User: A phenylalanine at the start of a target helix lies against the third helix of a minibinder. The target is a CRAL-TRIO domain-containing protein from a Marinimicrobia bacterium.

Target sequence: MFAEFNIDNFPIVIVTFSESIHYEEEFNQFLVYWLTLYNNKDDFSFIFDTRNMKNIPFKYAIKMTLFIKSLRKQPYHYLQKSLILVNDNTIKRLLDFVFTLQSPVAPVYLWLTEEDNKDILIETINQVTRVNLYENMIYIKPNSSLIPFL

Starting binder: QLTEEEEIEEMRRFFRRIIRRFRRSVRNAEALSERGRRKLRRILAKADDLLDELAEAEDDEDFDDVAEEIFRPLRIVRRALEEAEEEAEAQ

The two are predicted to dock like this:
Amino acid sequence: MFAEFNIDNFPIVIVTFSESIHYEEEFNQFLVYWLTLYNNKDDFSFIFDTRNMKNIPFKYAIKMTLFIKSLRKQPYHYLQKSLILVNDNTIKRLLDFVFTLQSPVAPVYLWLTEEDNKDILIETINQVTRVNLYENMIYIKPNSSLIPFL
Amino acid sequence: QLTEEEEIEEMRRFFRRIIRRFRRSVRNAEALSERGRRKLRRILAKADDLLDELAEAEDDEDFDDVAEEIFRPLRIVRRALEEAEEEAEAQ
């Protein structure tokens, strides 16, 4: 399984990614589960833990870009913000590719951290704002007006 | 479900649309000088040329290498457009 969703702390949904994608179906299941969260019709936020990811083929960054485009066309956006945990610059470059081509639908905060305490992660996403960034954190602006892709 | 060849062609069409949209944005960005506009058009032409190499990729590693080569010029153009938009809004 590529992505494990933990909803025990809803409205904070924690997604932990594995090292690699062995089958394209695993990636598709990740996207399907993301869409099922919209069926609750309640606002939620993501913590994406990407720190174990390695060797992800670039085609999945393209698929992610297309998926974000499809999310933007939804009439309602329940996603309030995302905190993305990274441990070095490798996956950050892949995320930079995605967000260069398709702005996120909600604020994204990239955090270079080794923090593993769930309570601290949850407190962090609840406190973080554009003007209140933690050390080693980067804000990615949603819904860029400059380039409406596709 | 799409075959592998159909997925590659869909990704090529995606990049082609992105490049076309960047060309339009460069053309319409009022804060860019004419010299700046010409520079960005040349950078986008380089990305467009690389798009043909994507269709000729023989394996996943080759595909990834070409995709990264396309990304670099697109990132440069995106940043220049963002800077131009910020300059226009400050006025």

What surrounds that residue?

Reply: It is the target's F58, beside a hydrophobic surface that includes I62, F97 and L101 and extends to a loop spanning S144 to F149. The binder meets this site with helices 1 and 3. All structures here are predictions, and every outcome is computed from them rather than measured.

User: With the starting binder as the baseline, what does R21->G/A67->V do? R21 in helix 1 grazes target P148 and L150, and A67 in helix 3 rests on F58.

Reply: The pair is predicted to be harmless, with no gain, so the baseline stays. V67 additionally reaches target F97, and G21 only brushes P148. Binder S25 gains a backbone hydrogen bond to L146 while F22 leaves F149, changes that may cancel.

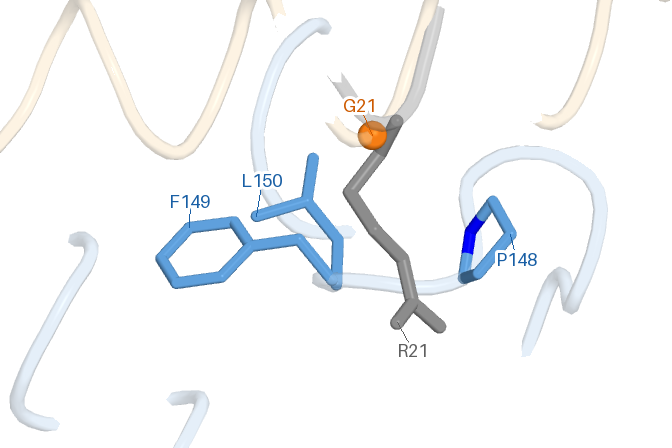
R21->G near target P148, F149 and L150, with the old side chain gray, the new one orange and target residues blue. Each close-up shows one of several predicted models, with close polar atoms joined by dashes; the description keeps to bonds found in a majority of the models.

User: What about E7->Y/D64->W? E7 in helix 1 sits near the target's like-charged E24, while D64 in helix 3 lies against F58 and hydrogen-bonds to its backbone.

Reply: The modelled interface deteriorates. Y7 hydrogen-bonds to the target backbone at K59, and W64 does so at I56 while touching F58, A61, R93 and L94. Binder F14 loses T65 and L66, so the added bulk may disturb the seating of helix 1.

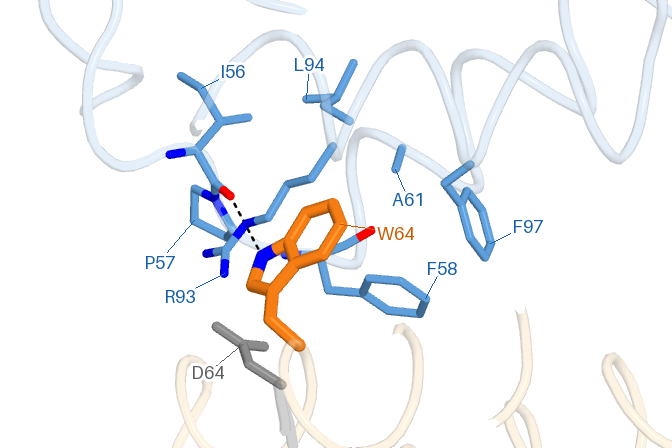
D64->W near target I56, F58, R93 and L94, with the old binder laid onto the new pose.

User: And F15->R/E68->Q? F15 in helix 1 contacts target I62 and F97, and E68 in helix 3 touches F58.

Reply: This variant is far less likely to bind, by the model, and has no reliable placement. A charge facing hydrophobic residues is a plausible cause, though the replacements aren't separated.

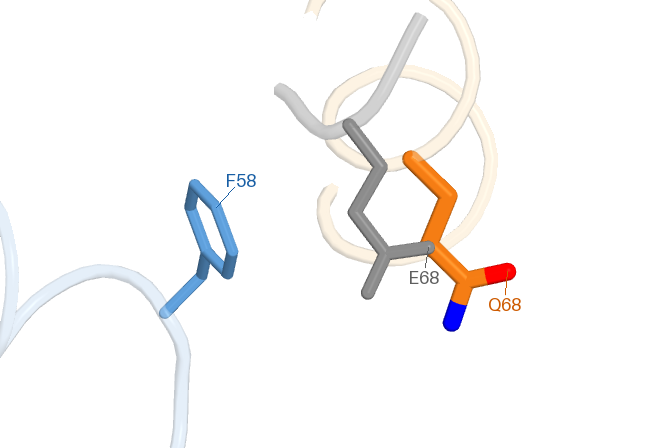
E68->Q beside target F58, with the variant laid onto the earlier design's pose.

User: How does D64->E fare, lengthening the acid that bonds to the target's F58 backbone?

Reply: It is predicted to weaken binding. E64 only skims target F58 and K59. The extra methylene probably carries the carboxylate out of hydrogen-bonding position, with little to compensate.

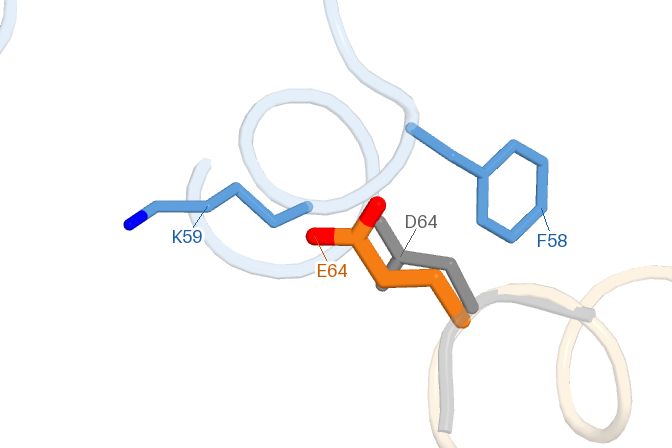
D64->E near target F58 and K59, with the old binder laid onto the new pose.

User: F71 in helix 3 lies against target D96, F97 and T100. What happens with F71->W?

Reply: The modelled interface holds about level. W71 keeps F97 and T100 and reaches F58 and L101, but binder R75 loses its salt bridge to D96, which R78 takes up. The larger ring seems to fit by trading contacts.

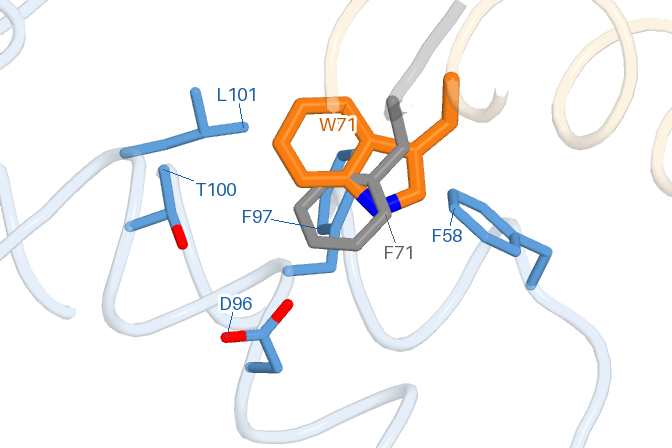
F71->W among target F58, D96, F97, T100 and L101.

User: What of F14->L/R78->E? F14 in helix 1 touches target I62, T65, L66, L101 and L150. R78 in helix 3 contacts T100 and F149, hydrogen-bonding to S103 and the T100 backbone.

Reply: The pair is predicted to be harmful, and the docking becomes uncertain. Leucine covers less surface and glutamate cannot donate arginine's hydrogen bonds, so either could be responsible.

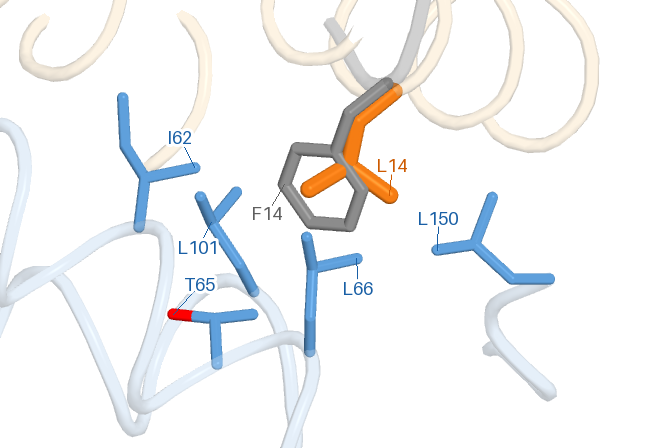
F14->L near target I62, T65, L66, L101 and L150, with the variant laid onto the earlier design's pose.

User: How about A67->V alone, at the alanine against target F58?

Reply: Predicted binding hardly changes. V67 again adds target F97 while binder F22 loses F149. There appears to be room for valine, but no net benefit.

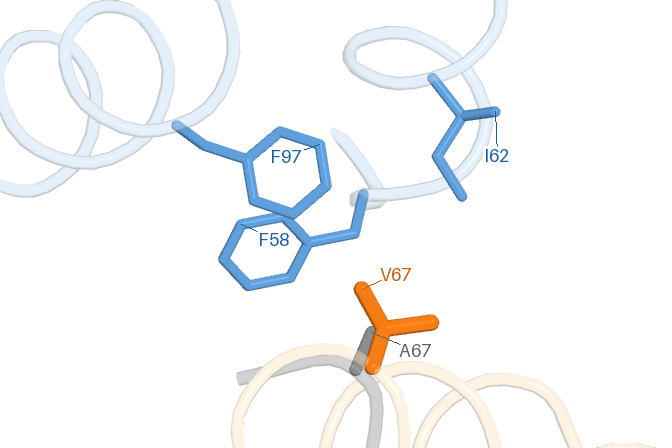
A67->V near target F58, I62 and F97.

User: And F15->E/R21->Y, replacing the ring on target I62 and F97 and the arginine grazing P148 and L150?

Reply: The modelled interface deteriorates sharply, leaving no trustworthy arrangement. Both variants with a charge at binder position 15 fare badly, suggesting it needs a hydrophobic side chain, though each carries another replacement.

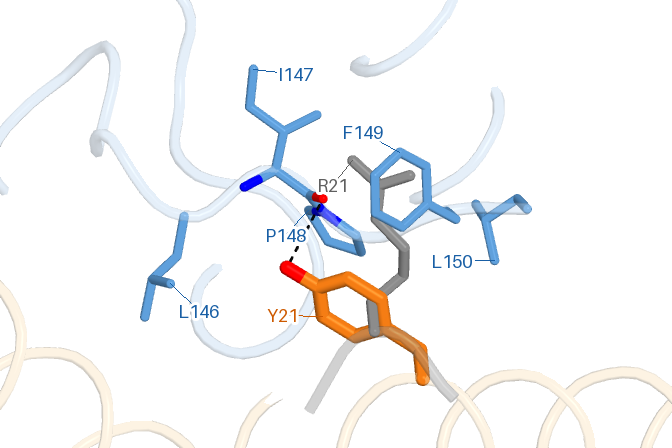
R21->Y beside target residues L146 to L150.

User: E7 sits near the target's acidic E24. What does E7->A do?

Reply: By the model, the variant is less likely to bind, and its position is unresolved. Removing a nearby like charge might have helped, so the starting contacts don't explain this.

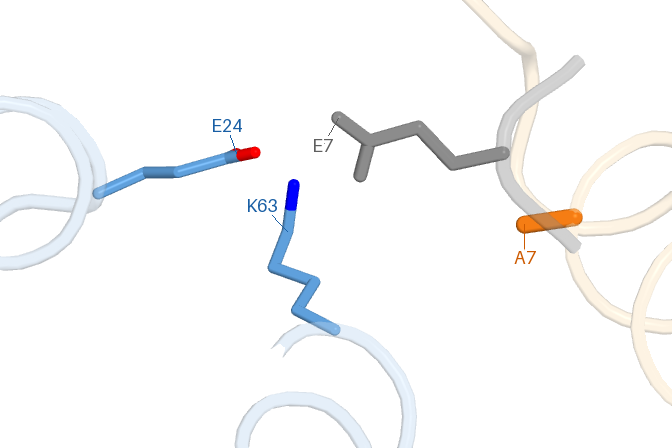
E7->A near target E24 and K63.

User: What about D64->M, at the aspartate bonded to the target's F58 backbone?

Reply: It is predicted to be harmless, and the baseline stands. The binder shifts, with M64 settling against target R93 and F97. That packing may offset the lost hydrogen bond.

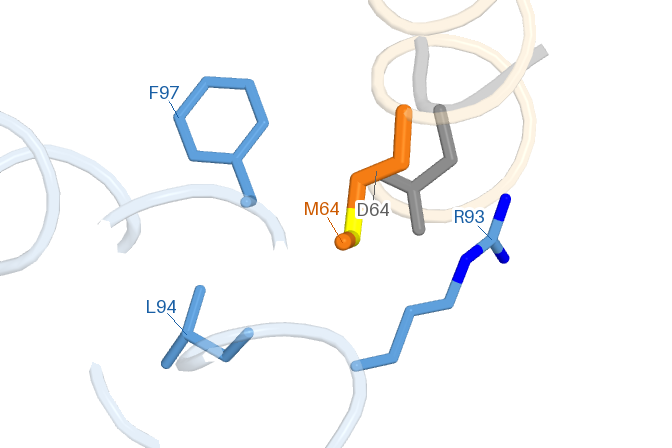
D64->M near target R93, L94 and F97, with the old binder laid onto the new pose.

User: F22 in helix 1 leans on target F149. How does F22->R fare?

Reply: Binding is predicted to weaken, and no dependable pose emerges. Other variants lose the F149 contact without harm, so the likelier problem is a charge beside this hydrophobic loop.

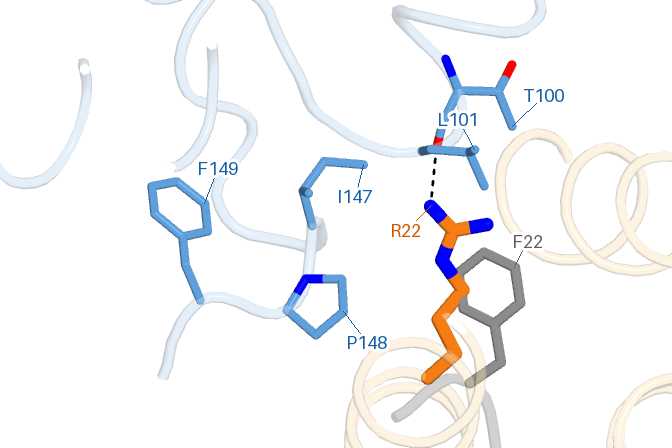
F22->R near target T100, L101, I147, P148 and F149.

User: And I18->A/A80->G? I18 in helix 1 touches target L150, while A80 in helix 3 has no consistent target contact.

Reply: The modelled interface improves, and this variant becomes the baseline. A18 only grazes target L101 and L150, and G80 makes no steady contact. Binder F14 gains F97, S25 bonds to the L146 backbone and R78 to S144, though F22 leaves F149. Smaller side chains may let the helices settle differently, but neither replacement can be credited alone.

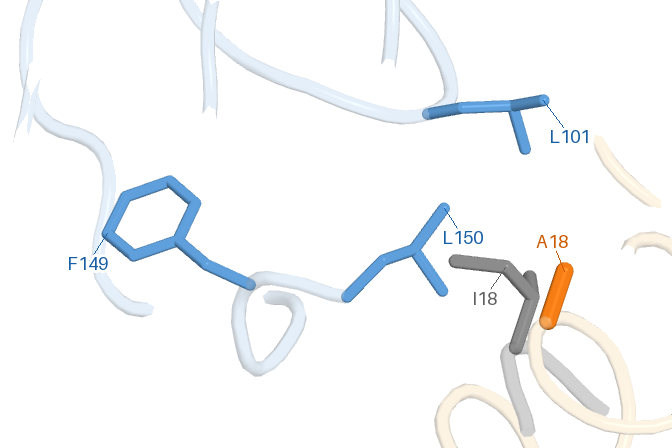
I18->A near target L101, F149 and L150.

User: In this baseline, E7 remains near target E24 and forms a salt bridge with K59, while F14 touches I62, T65, L66, F97, L101 and L150. What does E7->D/F14->E do?

Reply: It is predicted to be harmful. The binder shifts, D7 pairs with target K63, and E14 pairs with K69 and hydrogen-bonds to Q102. These polar contacts apparently cannot make up for the ring's hydrophobic packing, though D7 may contribute to the loss.

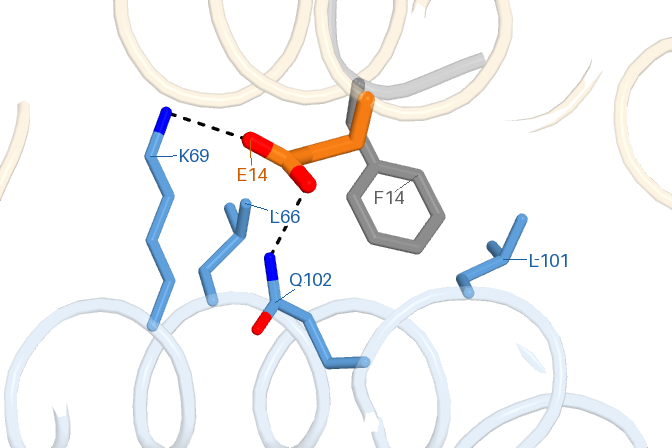
F14->E near target L66, K69, L101 and Q102, with the old binder laid onto the new pose.

User: What about E7->D/F71->R, changing the partner of target K59 and the ring on D96, F97 and T100?

Reply: Predicted binding weakens greatly. D7 has no lasting contact, and R71 touches target F97 but lies against the positively charged R93. Repulsion, lost aromatic packing and the missing salt bridge could all contribute.

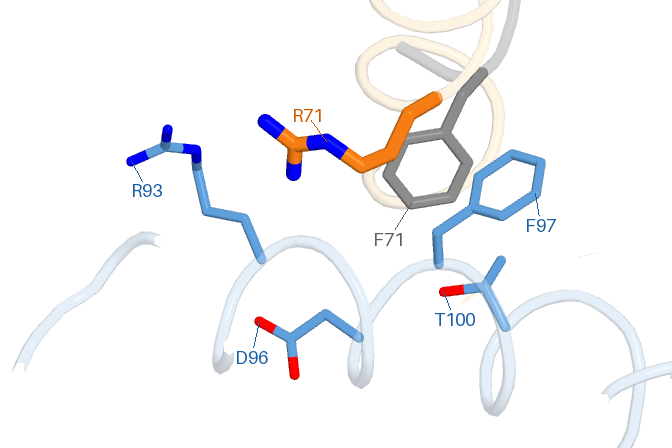
F71->R near target R93, D96, F97 and T100.

User: R21 now lies against target P148, F149 and L150, bonds to the F149 backbone and sits near the like-charged K69. What happens with R21->G?

Reply: The modelled interface improves greatly, making this the baseline. G21 merely brushes target P148, while binder A18 gains P148 and F149, and F14 trades L150 for F149. Removing the arginine probably eases repulsion and lets the loop settle against helix 1. The same replacement brought no gain alongside A67->V, so its benefit may depend on the I18->A/A80->G background.

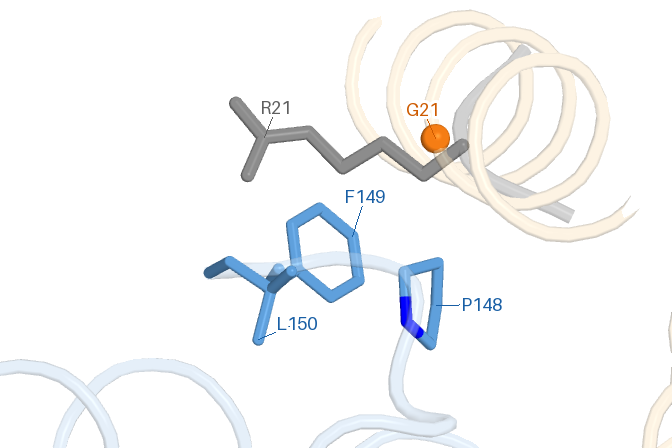
R21->G near target P148, F149 and L150.

User: M11 in helix 1 rests on target I62. How does M11->Y fare?

Reply: This variant is less likely to bind, by the model. Y11 touches target K59 as well as I62, but binder E7 loses its K59 salt bridge and A18 loses P148. The rigid ring may fit less well than flexible methionine.

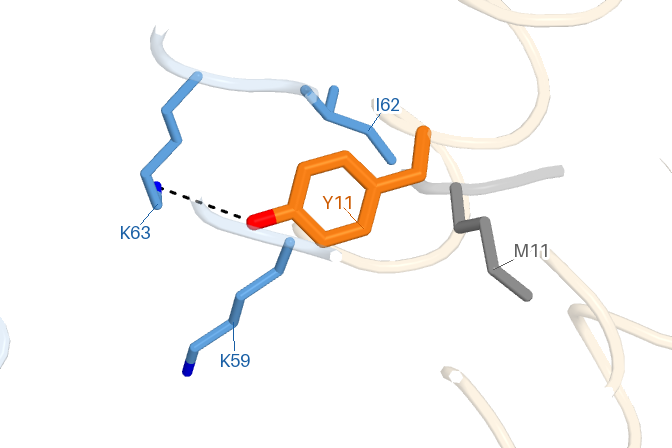
M11->Y near target K59, I62 and K63.

User: And R17->S/F71->Y? R17 in helix 1 lies against target F149, and F71 against D96, F97 and T100.

Reply: The pair is predicted to be very harmful. Y71 keeps those contacts and adds a hydrogen bond to target D96, but S17 loses F149, A18 loses P148 and E68 loses F58. A looser hold on the loop or a poorly accommodated hydroxyl could be responsible.

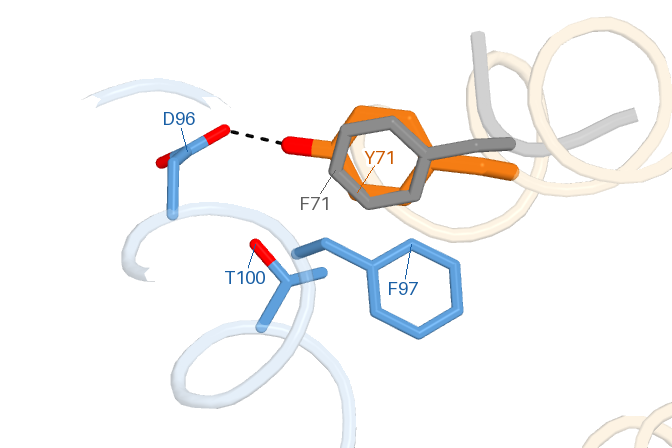
F71->Y near target D96, F97 and T100.

User: K39 in helix 2 has no regular contact with the target. What does K39->R do?

Reply: The modelled interface deteriorates. R39 also stays clear, while binder A18 and F22 lose target P148 and F22 gains I147. Direct contacts offer no explanation.

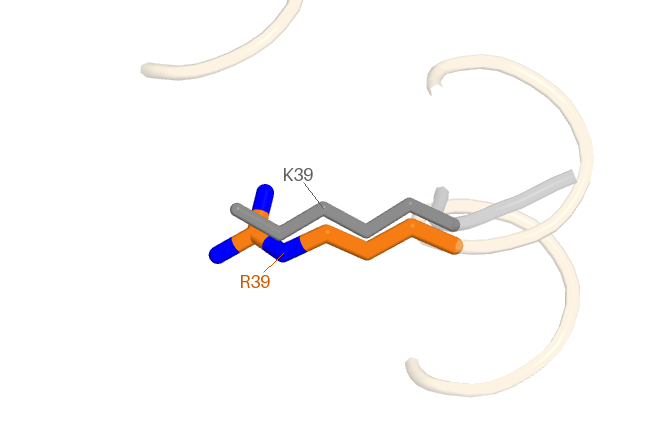
K39->R, with no target residue close enough to be drawn.

User: Which design comes out best overall?

Reply: The one carrying I18->A/R21->G/A80->G, which has a confidently modelled interface and is far more likely to bind than the start, by the model.

Final binder: QLTEEEEIEEMRRFFRRAIRGFRRSVRNAEALSERGRRKLRRILAKADDLLDELAEAEDDEDFDDVAEEIFRPLRIVRRGLEEAEEEAEAQ

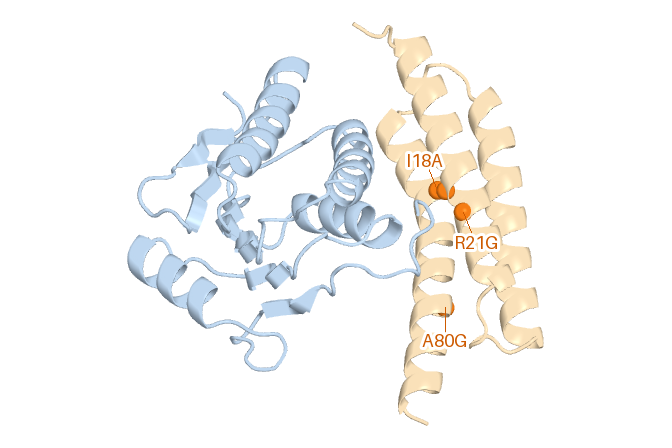
The whole final complex, with the target pale blue, the binder pale orange and side chains that differ from the start as orange spheres.

User: So what does this target want from a binder?

Reply: The predictions favor hydrophobic coverage of target I62, L66, F97 and L101, supplied by binder M11, F14, F15 and F71, with tryptophan tolerated at 71. Beside target P148 and F149, they favor small A18 and G21, together with G80 away from the interface, while R17 and F22 lie against the loop.

Around the edge, they favor keeping binder E7 paired with target K59 and D64 bonded to the F58 backbone, although methionine can substitute at 64. Binder R75 pairs with D96, R78 bonds to the F99 and T100 backbone, and the end of helix 3 covers L146.

The predictions discourage charges at binder positions 14, 15, 22 and 71, though only 22 is tested alone, as well as tyrosine at 11 and glutamate at 64. An added hydrogen bond or salt bridge is no assurance of better predicted binding when packing elsewhere is lost.